A tryptophan near the C-terminus is the most distinctive residue of this site, which lies on the helices and tail of an HPt domain-containing protein from Aliiroseovarius. The binder was a nanobody, numbered here sequentially rather than by an antibody scheme. All structures and binding outcomes were computational estimates, and none was measured.

Target: MTEIANLTYFEDINLDRDQLRALYVRFGPVQADRNLNQSLEDLALWLARLQQAQKSGRHADLHKGVEDLKRIAQRLGMTTLARVARDVAEQCATQDSAALSATLARLSRVGERSLIAVWDLQDMSL

Starting nanobody: EVQLLESGGGEVQPGGSLRLSCAASGFTLGDYIMSWYRQAPGKQREWVSTIFKSGVTFYAESVKGRFTISRDNAKNTLYLQMSSLRAEDTAVYYCAKGDSFGGLSSGGVVTLYWGQGTLVTVKP

Modelled complex:
């Protein structure tokens, strides 16, 4: 029996613990902590930029940021976020503006929840 | 030595406001990601809000629009401004310094530094 912890998530958010463990093996605990914290800070800044662009309706130049966000999500083992970012990149290629807008909203929601899930001790019980 | 001391809790009527403080010592608060958590009786500790080094903030859906996290780096103090309080906000509130994820990778203890907590009681 599995129960999801106290944060309310409307979508399953997955964090690849083996990928995080590999970072600690590769870099050692001090450097891995620094790299992880910097990646979380970068992700938070990207999400804030995306959320602001959605409020203002200005979506220009977000396609490059989506690729950067995807790379960050992949490094952090945020598999759900990486998948959603890939979907957004695909929607950019099709130029369907209604589909792109909906997918960007999903990216923002999943991104925020993925970022916060790292800090929720109940979701990260090891 | 890292120390976090929460204060500002108390009893309040529904719809009321409180401001929680977390005085930090042993480190420079603005160099770290800082969070508020809460734990209601008989429940697991739940995340409330986080402020990043850049000043970007995030909130749990249950408190969004009602709570505001902030910091004063000159006073080395983290704040949680709570408004429109509800009975379900009754909990012990903790601030947390997030600087190590070693426990996540090893299956061991997550290294978060916690204060003692401050009790907020919203009357039914």
């Amino acid at each position: 029996m599995t129960e999801i912890a106290n944060l309310t998530y409307f979508e399953d958010i997955n964090l690849d613990r083996d990928q995080l463990r590999a970072l600690y093996v590769r870099f050692g605990p001090v450097q891995a902590d620094r790299n992880l914290n910097q990646s979380l800070e970068d992700l938070a800044l990207w999400l804030a930029r995306l959320q602001q662009a959605q409020k203002s309706g200005r979506h220009a130049d977000l396609h490059k940021g989506v690729e950067d966000l995807k790379r960050i999500a992949q490094r952090l083992g945020m598999t759900t976020l990486a998948r959603v970012a890939r979907d957004v990149a695909e929607q950019c290629a099709t130029q369907d503006s209604a589909a792109l807008s909906a997918t960007l909203a999903r990216l923002s929601r999943v991104g925020e929840r993925s970022l916060i899930a790292v800090w929720d001790l109940q979701d990260m019980s090891l | 030595e890292v120390q976090l001391l929460e204060s500002g809790g108390g009893e309040v009527q529904p719809g009321g406001s409180l401001r929680l403080s977390c005085a930090a010592s042993g480190f420079t608060l603005g160099d770290y990601i800082m969070s508020w958590y809460r734990q209601a009786p008989g429940k697991q500790r739940e995340w409330v809000s986080t402020i990043f080094k850049s000043g970007v903030t995030f909130y749990a859906e249950s408190v969004k629009g009602r709570f505001t996290i902030s910091r004063d780096n000159a006073k080395n103090t983290l704040y949680l401004q709570m408004s429109s309080l509800r009975a379900e906000d009754t909990a012990v509130y903790y601030c947390a310094k997030g600087d190590s994820f070693g426990g996540l990778s090893s299956g061991g203890v997550v290294t978060l530094y916690w204060g003692q907590g401050t009790l907020v009681t919203v009357k039914p």

In the starting model, the target's Trp119 was surrounded by nanobody residues Ile33, Tyr37, Phe101 and Leu112, while CDR2 lay along the target helix spanning Leu40 to Ala48. Each variant was built from, and compared with, the best design so far, called the working design.

The first variant made F58N in CDR2, where Phe58 had rested against the target's Ala44, Leu47, Glu112 and Leu115. It ranked far lower. No reliable pose emerged, but a small polar amide was probably a poor substitute for a ring bridging two helices.

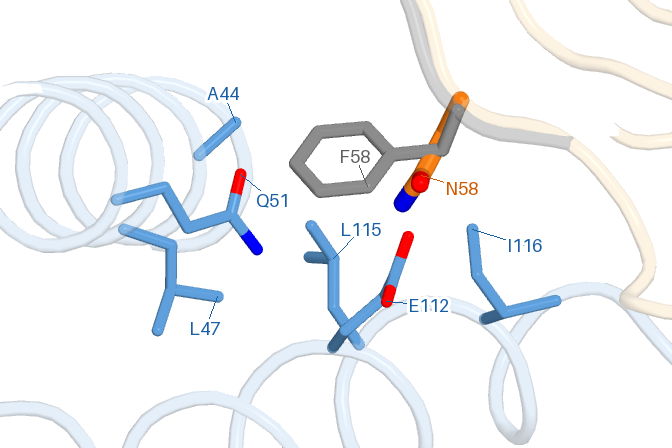
F58N is laid onto the earlier pose near Ala44, Leu47 and Leu115, with the old side chain gray, the new one orange and target residues blue. Only one of the repeated predictions is pictured each time, with dashes for its possible hydrogen bonds; the text follows the consensus of the predictions, so the two can differ.

Next came I33Y with G107P. Ile33 in CDR1 had touched the target's Trp119, and Gly107 in CDR3 had grazed its Arg21. Predicted affinity decreased sharply, and the nanobody could not be placed with confidence. Tyrosine may have crowded the tryptophan, or proline may have distorted the loop.

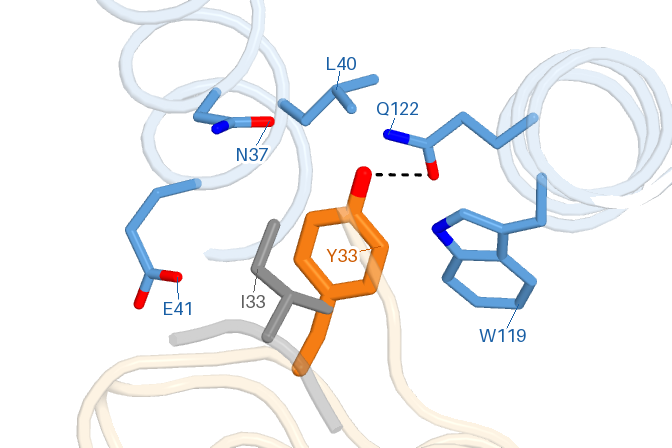
I33Y is shown with target Asn37, Leu40, Glu41 and Trp119.

I33V trimmed one carbon from that same neighbor of target Trp119. Predicted binding was essentially unchanged, so the starting design stayed. Valine still reached the tryptophan, apparently well enough, and nanobody Val109 picked up the target's Leu126.

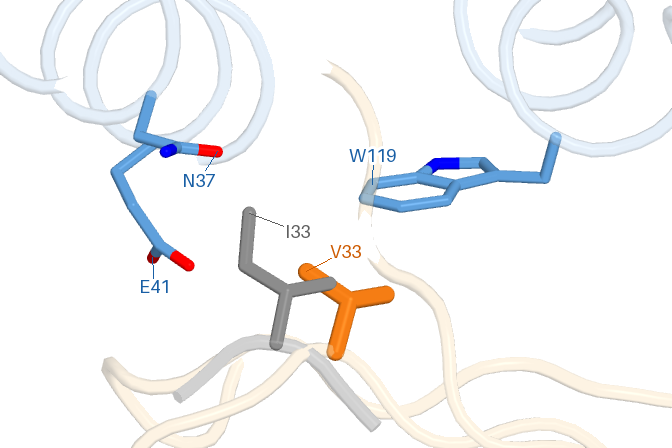
I33V is shown with target Asn37, Glu41 and Trp119.

G98R replaced a CDR3 glycine that had only brushed the target's Asn37 and Trp119. The mutation was predicted to improve binding and entered the working design. Arg98 lay against Trp119 and hydrogen-bonded to its backbone, suggesting that both the long aliphatic stem and the polar tip were useful. Elsewhere, nanobody Tyr37 gained a hydrogen bond to target Asp120, while Ser105 lost touch with target Tyr24.

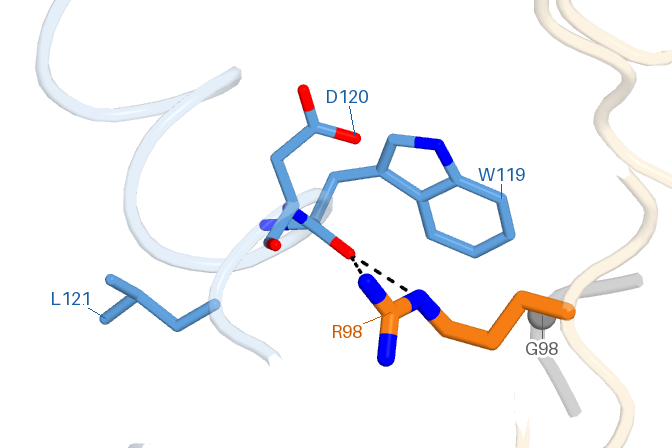
G98R appears beside target Trp119, Asp120 and Leu121.

F58S put serine in place of the ring covering the target's Ala44, Leu47, Glu112 and Leu115. This was a much poorer predicted binder. Serine hydrogen-bonded to Glu112 but left the three nonpolar residues, and the nanobody's Phe52 and Leu104 also lost contacts. As with asparagine, the likely cost was hydrophobic packing, which a hydrogen bond did not repay.

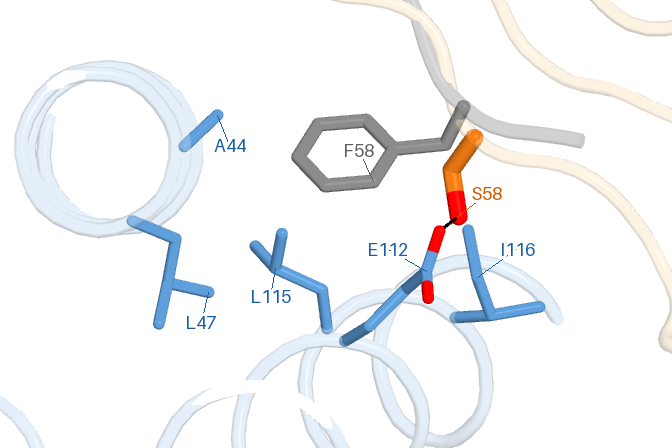
F58S is shown with target Ala44, Leu47, Glu112 and Leu115.

V110F enlarged a CDR3 valine that had leaned on Leu121 and Gln122 in the target's tail. It ranked about level and was not kept. The ring contacted only Leu121. Nanobody Ser35 gained target Trp119 while Leu104 lost target Met124, perhaps an even trade.

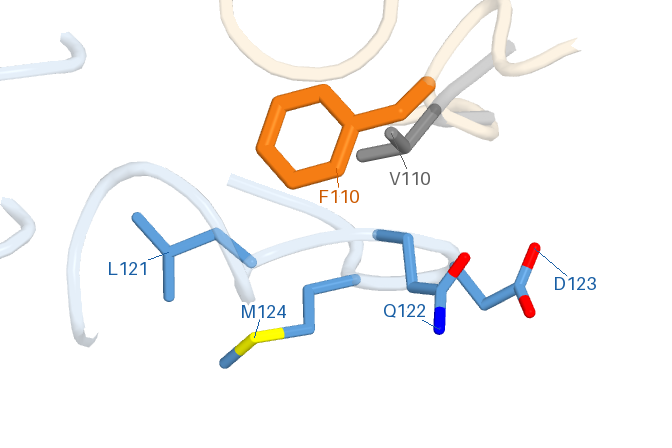
V110F appears with the target's tail from Leu121 to Met124.

V110M offered a flexible side chain in place of the same valine beside target Leu121 and Gln122. Predicted affinity hardly moved, and valine remained. Methionine settled against target Trp119 instead, seemingly exchanging one modest contact for another.

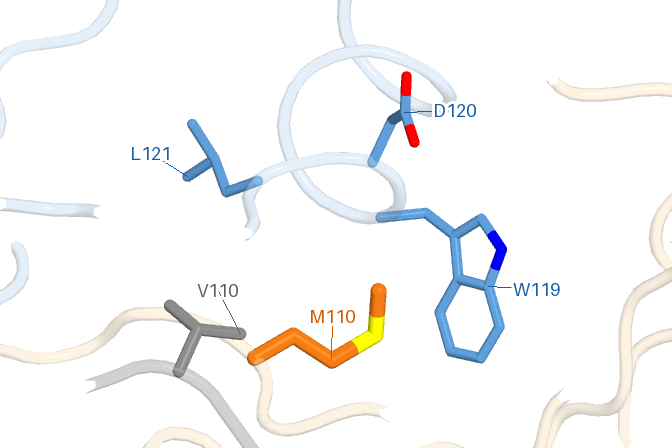
V110M is shown near target Trp119, Asp120 and Leu121, with the old binder laid onto the new pose.

Another variant combined F52R and G103E. Phe52 in CDR2 had nestled among the target's Leu40, Glu41, Ala44 and Leu115, while Gly103 in CDR3 had skimmed its Met124 and Leu126. The pair was predicted to impair binding severely, and gave no dependable pose. A charge in that largely nonpolar patch was a plausible cause, even with Glu41 nearby, though the new glutamate could also have contributed.

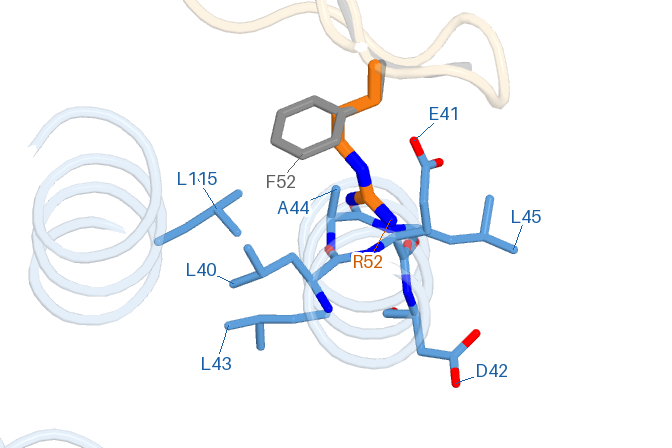
F52R is laid onto the earlier pose among target Leu40, Glu41, Ala44 and Leu115.

F101R and V110Y were tried together in CDR3. Phe101 had contacted the target's Leu36 and Trp119, and Val110 its Leu121 and Gln122. The variant was inferior by the score. Arg101 merely grazed target Asp33, Tyr110 kept only Leu121, and nanobody Leu112 lost Gln122. Since position 110 had already tolerated a ring, losing Phe101 seemed the likelier problem.

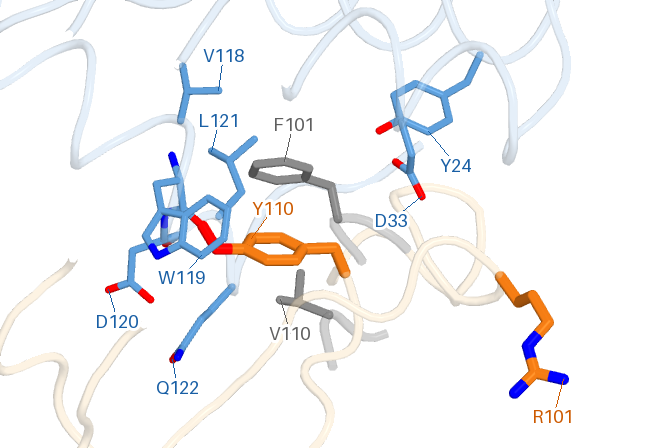
V110Y and F101R are shown with target Tyr24, Asp33, Trp119 and Leu121.

F101Y with L104G changed the ring beside target Leu36 and Trp119, along with a CDR3 leucine that had touched target Tyr24, Met124 and Leu126. Predicted binding was about the same, and neither mutation was kept. The pose shifted, with Tyr101 meeting Tyr24 and Gly104 making no lasting contact. The relocated ring may have made up for the missing leucine.

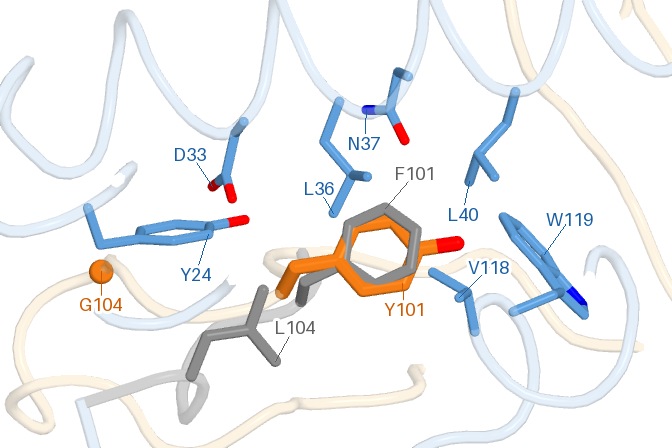
F101Y and L104G appear with target Tyr24, Leu36 and Trp119.

I33V was then repeated with Arg98 present, again shortening a side chain that lay against target Trp119. This time predicted affinity decreased. Valine kept that contact, but the pose moved, separating nanobody Phe52 from target Leu40, and Leu104 from target Met124 and Leu126. The effect of even a conservative mutation apparently depended on what else surrounded the tryptophan.

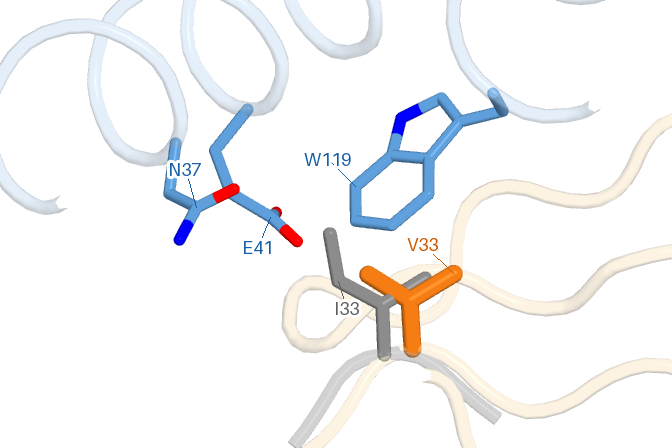
I33V is drawn alongside target Asn37, Glu41 and Trp119.

The next variant carried T50N, V109G and V110F. Thr50 in CDR2 had only lightly touched the target's Ile116 and Trp119, Val109 in CDR3 had no consistent partner, and Val110 had rested on target Leu121 and Gln122. It ranked higher and became the working design. Asn50 packed against Trp119 and hydrogen-bonded to it, and nanobody Tyr37 gained a hydrogen bond to it too. Gly109 still had no regular partner, while Phe110 kept both of valine's. Because V110F alone had been neutral, the new bonds were an attractive explanation, although glycine might also have relaxed the loop.

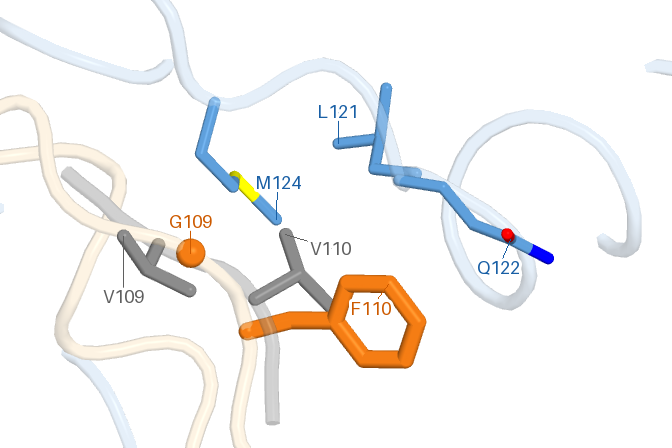
V110F and V109G are shown with target Leu121, Gln122 and Met124.

F101L and F110I swapped two rings for aliphatic side chains. Phe101 had packed against the target's Leu36, Asn37, Leu40 and Trp119, with a backbone hydrogen bond to its Asp33, and Phe110 had covered its Leu121 and Gln122. The result was a poorer predicted binder. Both replacements made only glancing contacts, and nanobody Ser100 lost its hydrogen bond to Asp33. Hydrophobicity without a ring's reach was probably insufficient at one or both positions.

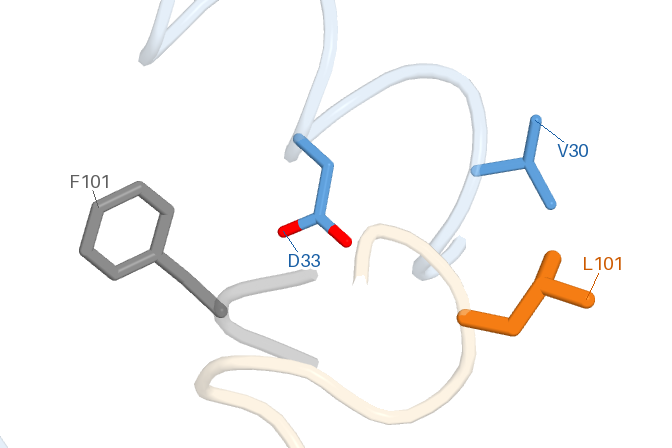
F101L is shown near target Val30 and Asp33, with the old binder laid onto the new pose.

K53N was paired with G107E. Lys53 in CDR2 had touched target Glu41 and bonded to it through the nanobody backbone, whereas Gly107 had no stable contact. The ranking barely changed, and the pair was dropped. Asn53 preserved both interactions and Glu107 found no steady partner. That made sense, since a backbone hydrogen bond can survive a change of side chain.

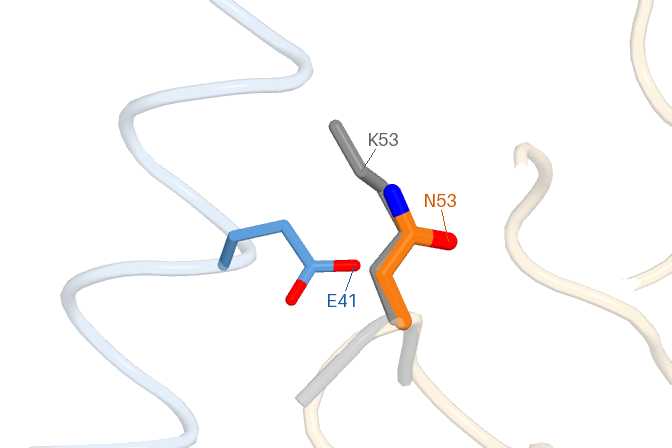
K53N appears beside target Glu41.

S100V and L112F altered two CDR3 residues. Ser100 had hydrogen-bonded to target Asp33, and Leu112 by then only brushed target Trp119. Predicted affinity increased, and both mutations were kept. In a shifted pose, Val100 met target Val30, Phe112 lay against Trp119 and Gln122, and Phe110 reached target Tyr24 and Leu36. In exchange, nanobody Tyr37 lost its hydrogen bond to Trp119, and Phe101 lost Asp33 and Leu36. Broader nonpolar packing probably outweighed the lost bonds, though neither mutation was tested alone.

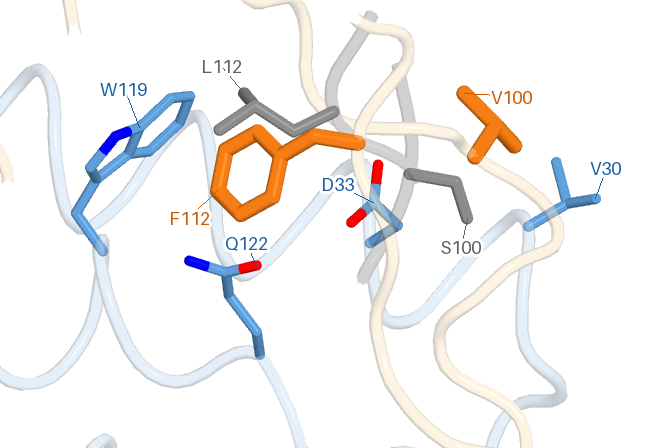
L112F and S100V are shown with target Val30, Asp33, Trp119 and Gln122.

That variant was the best overall, carrying T50N, G98R, S100V, V109G, V110F and L112F. It ranked far higher than the starting nanobody, and its interface was predicted with confidence.

Final nanobody: EVQLLESGGGEVQPGGSLRLSCAASGFTLGDYIMSWYRQAPGKQREWVSNIFKSGVTFYAESVKGRFTISRDNAKNTLYLQMSSLRAEDTAVYYCAKRDVFGGLSSGGGFTFYWGQGTLVTVKP

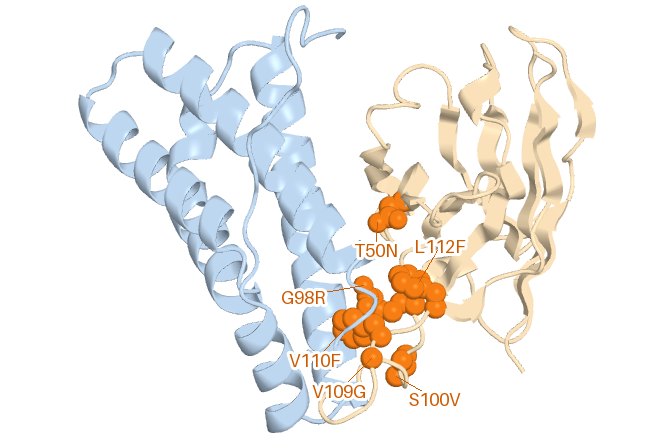
The whole final complex is shown with the target pale blue, the binder pale orange and the side chains that differ from the start as orange spheres.

For this target, the predictions favored two anchoring regions. One was the nonpolar patch formed by its Leu40, Ala44, Leu47 and Leu115, covered by the nanobody's Phe52 and Phe58. At the rim, nanobody residues 53 and 54 hydrogen-bonded to target Glu41, and Lys64 formed a salt bridge with target Glu112. The other was target Trp119, enclosed by the nanobody's hydrophobic Ile33 and Phe112 and its hydrogen-bonding Ser35, Asn50 and Arg98. Beyond these, the best model placed nanobody Val100 and Phe101 on target Val30, and Phe110 between the target's helices and tail.

The predictions argued most clearly against small polar residues at nanobody position 58, and also against shortening Ile33 once Arg98 was present. Arginine at 52, tyrosine at 33 and loss of the ring at 101 looked unfavorable too, although each was tested only alongside another mutation.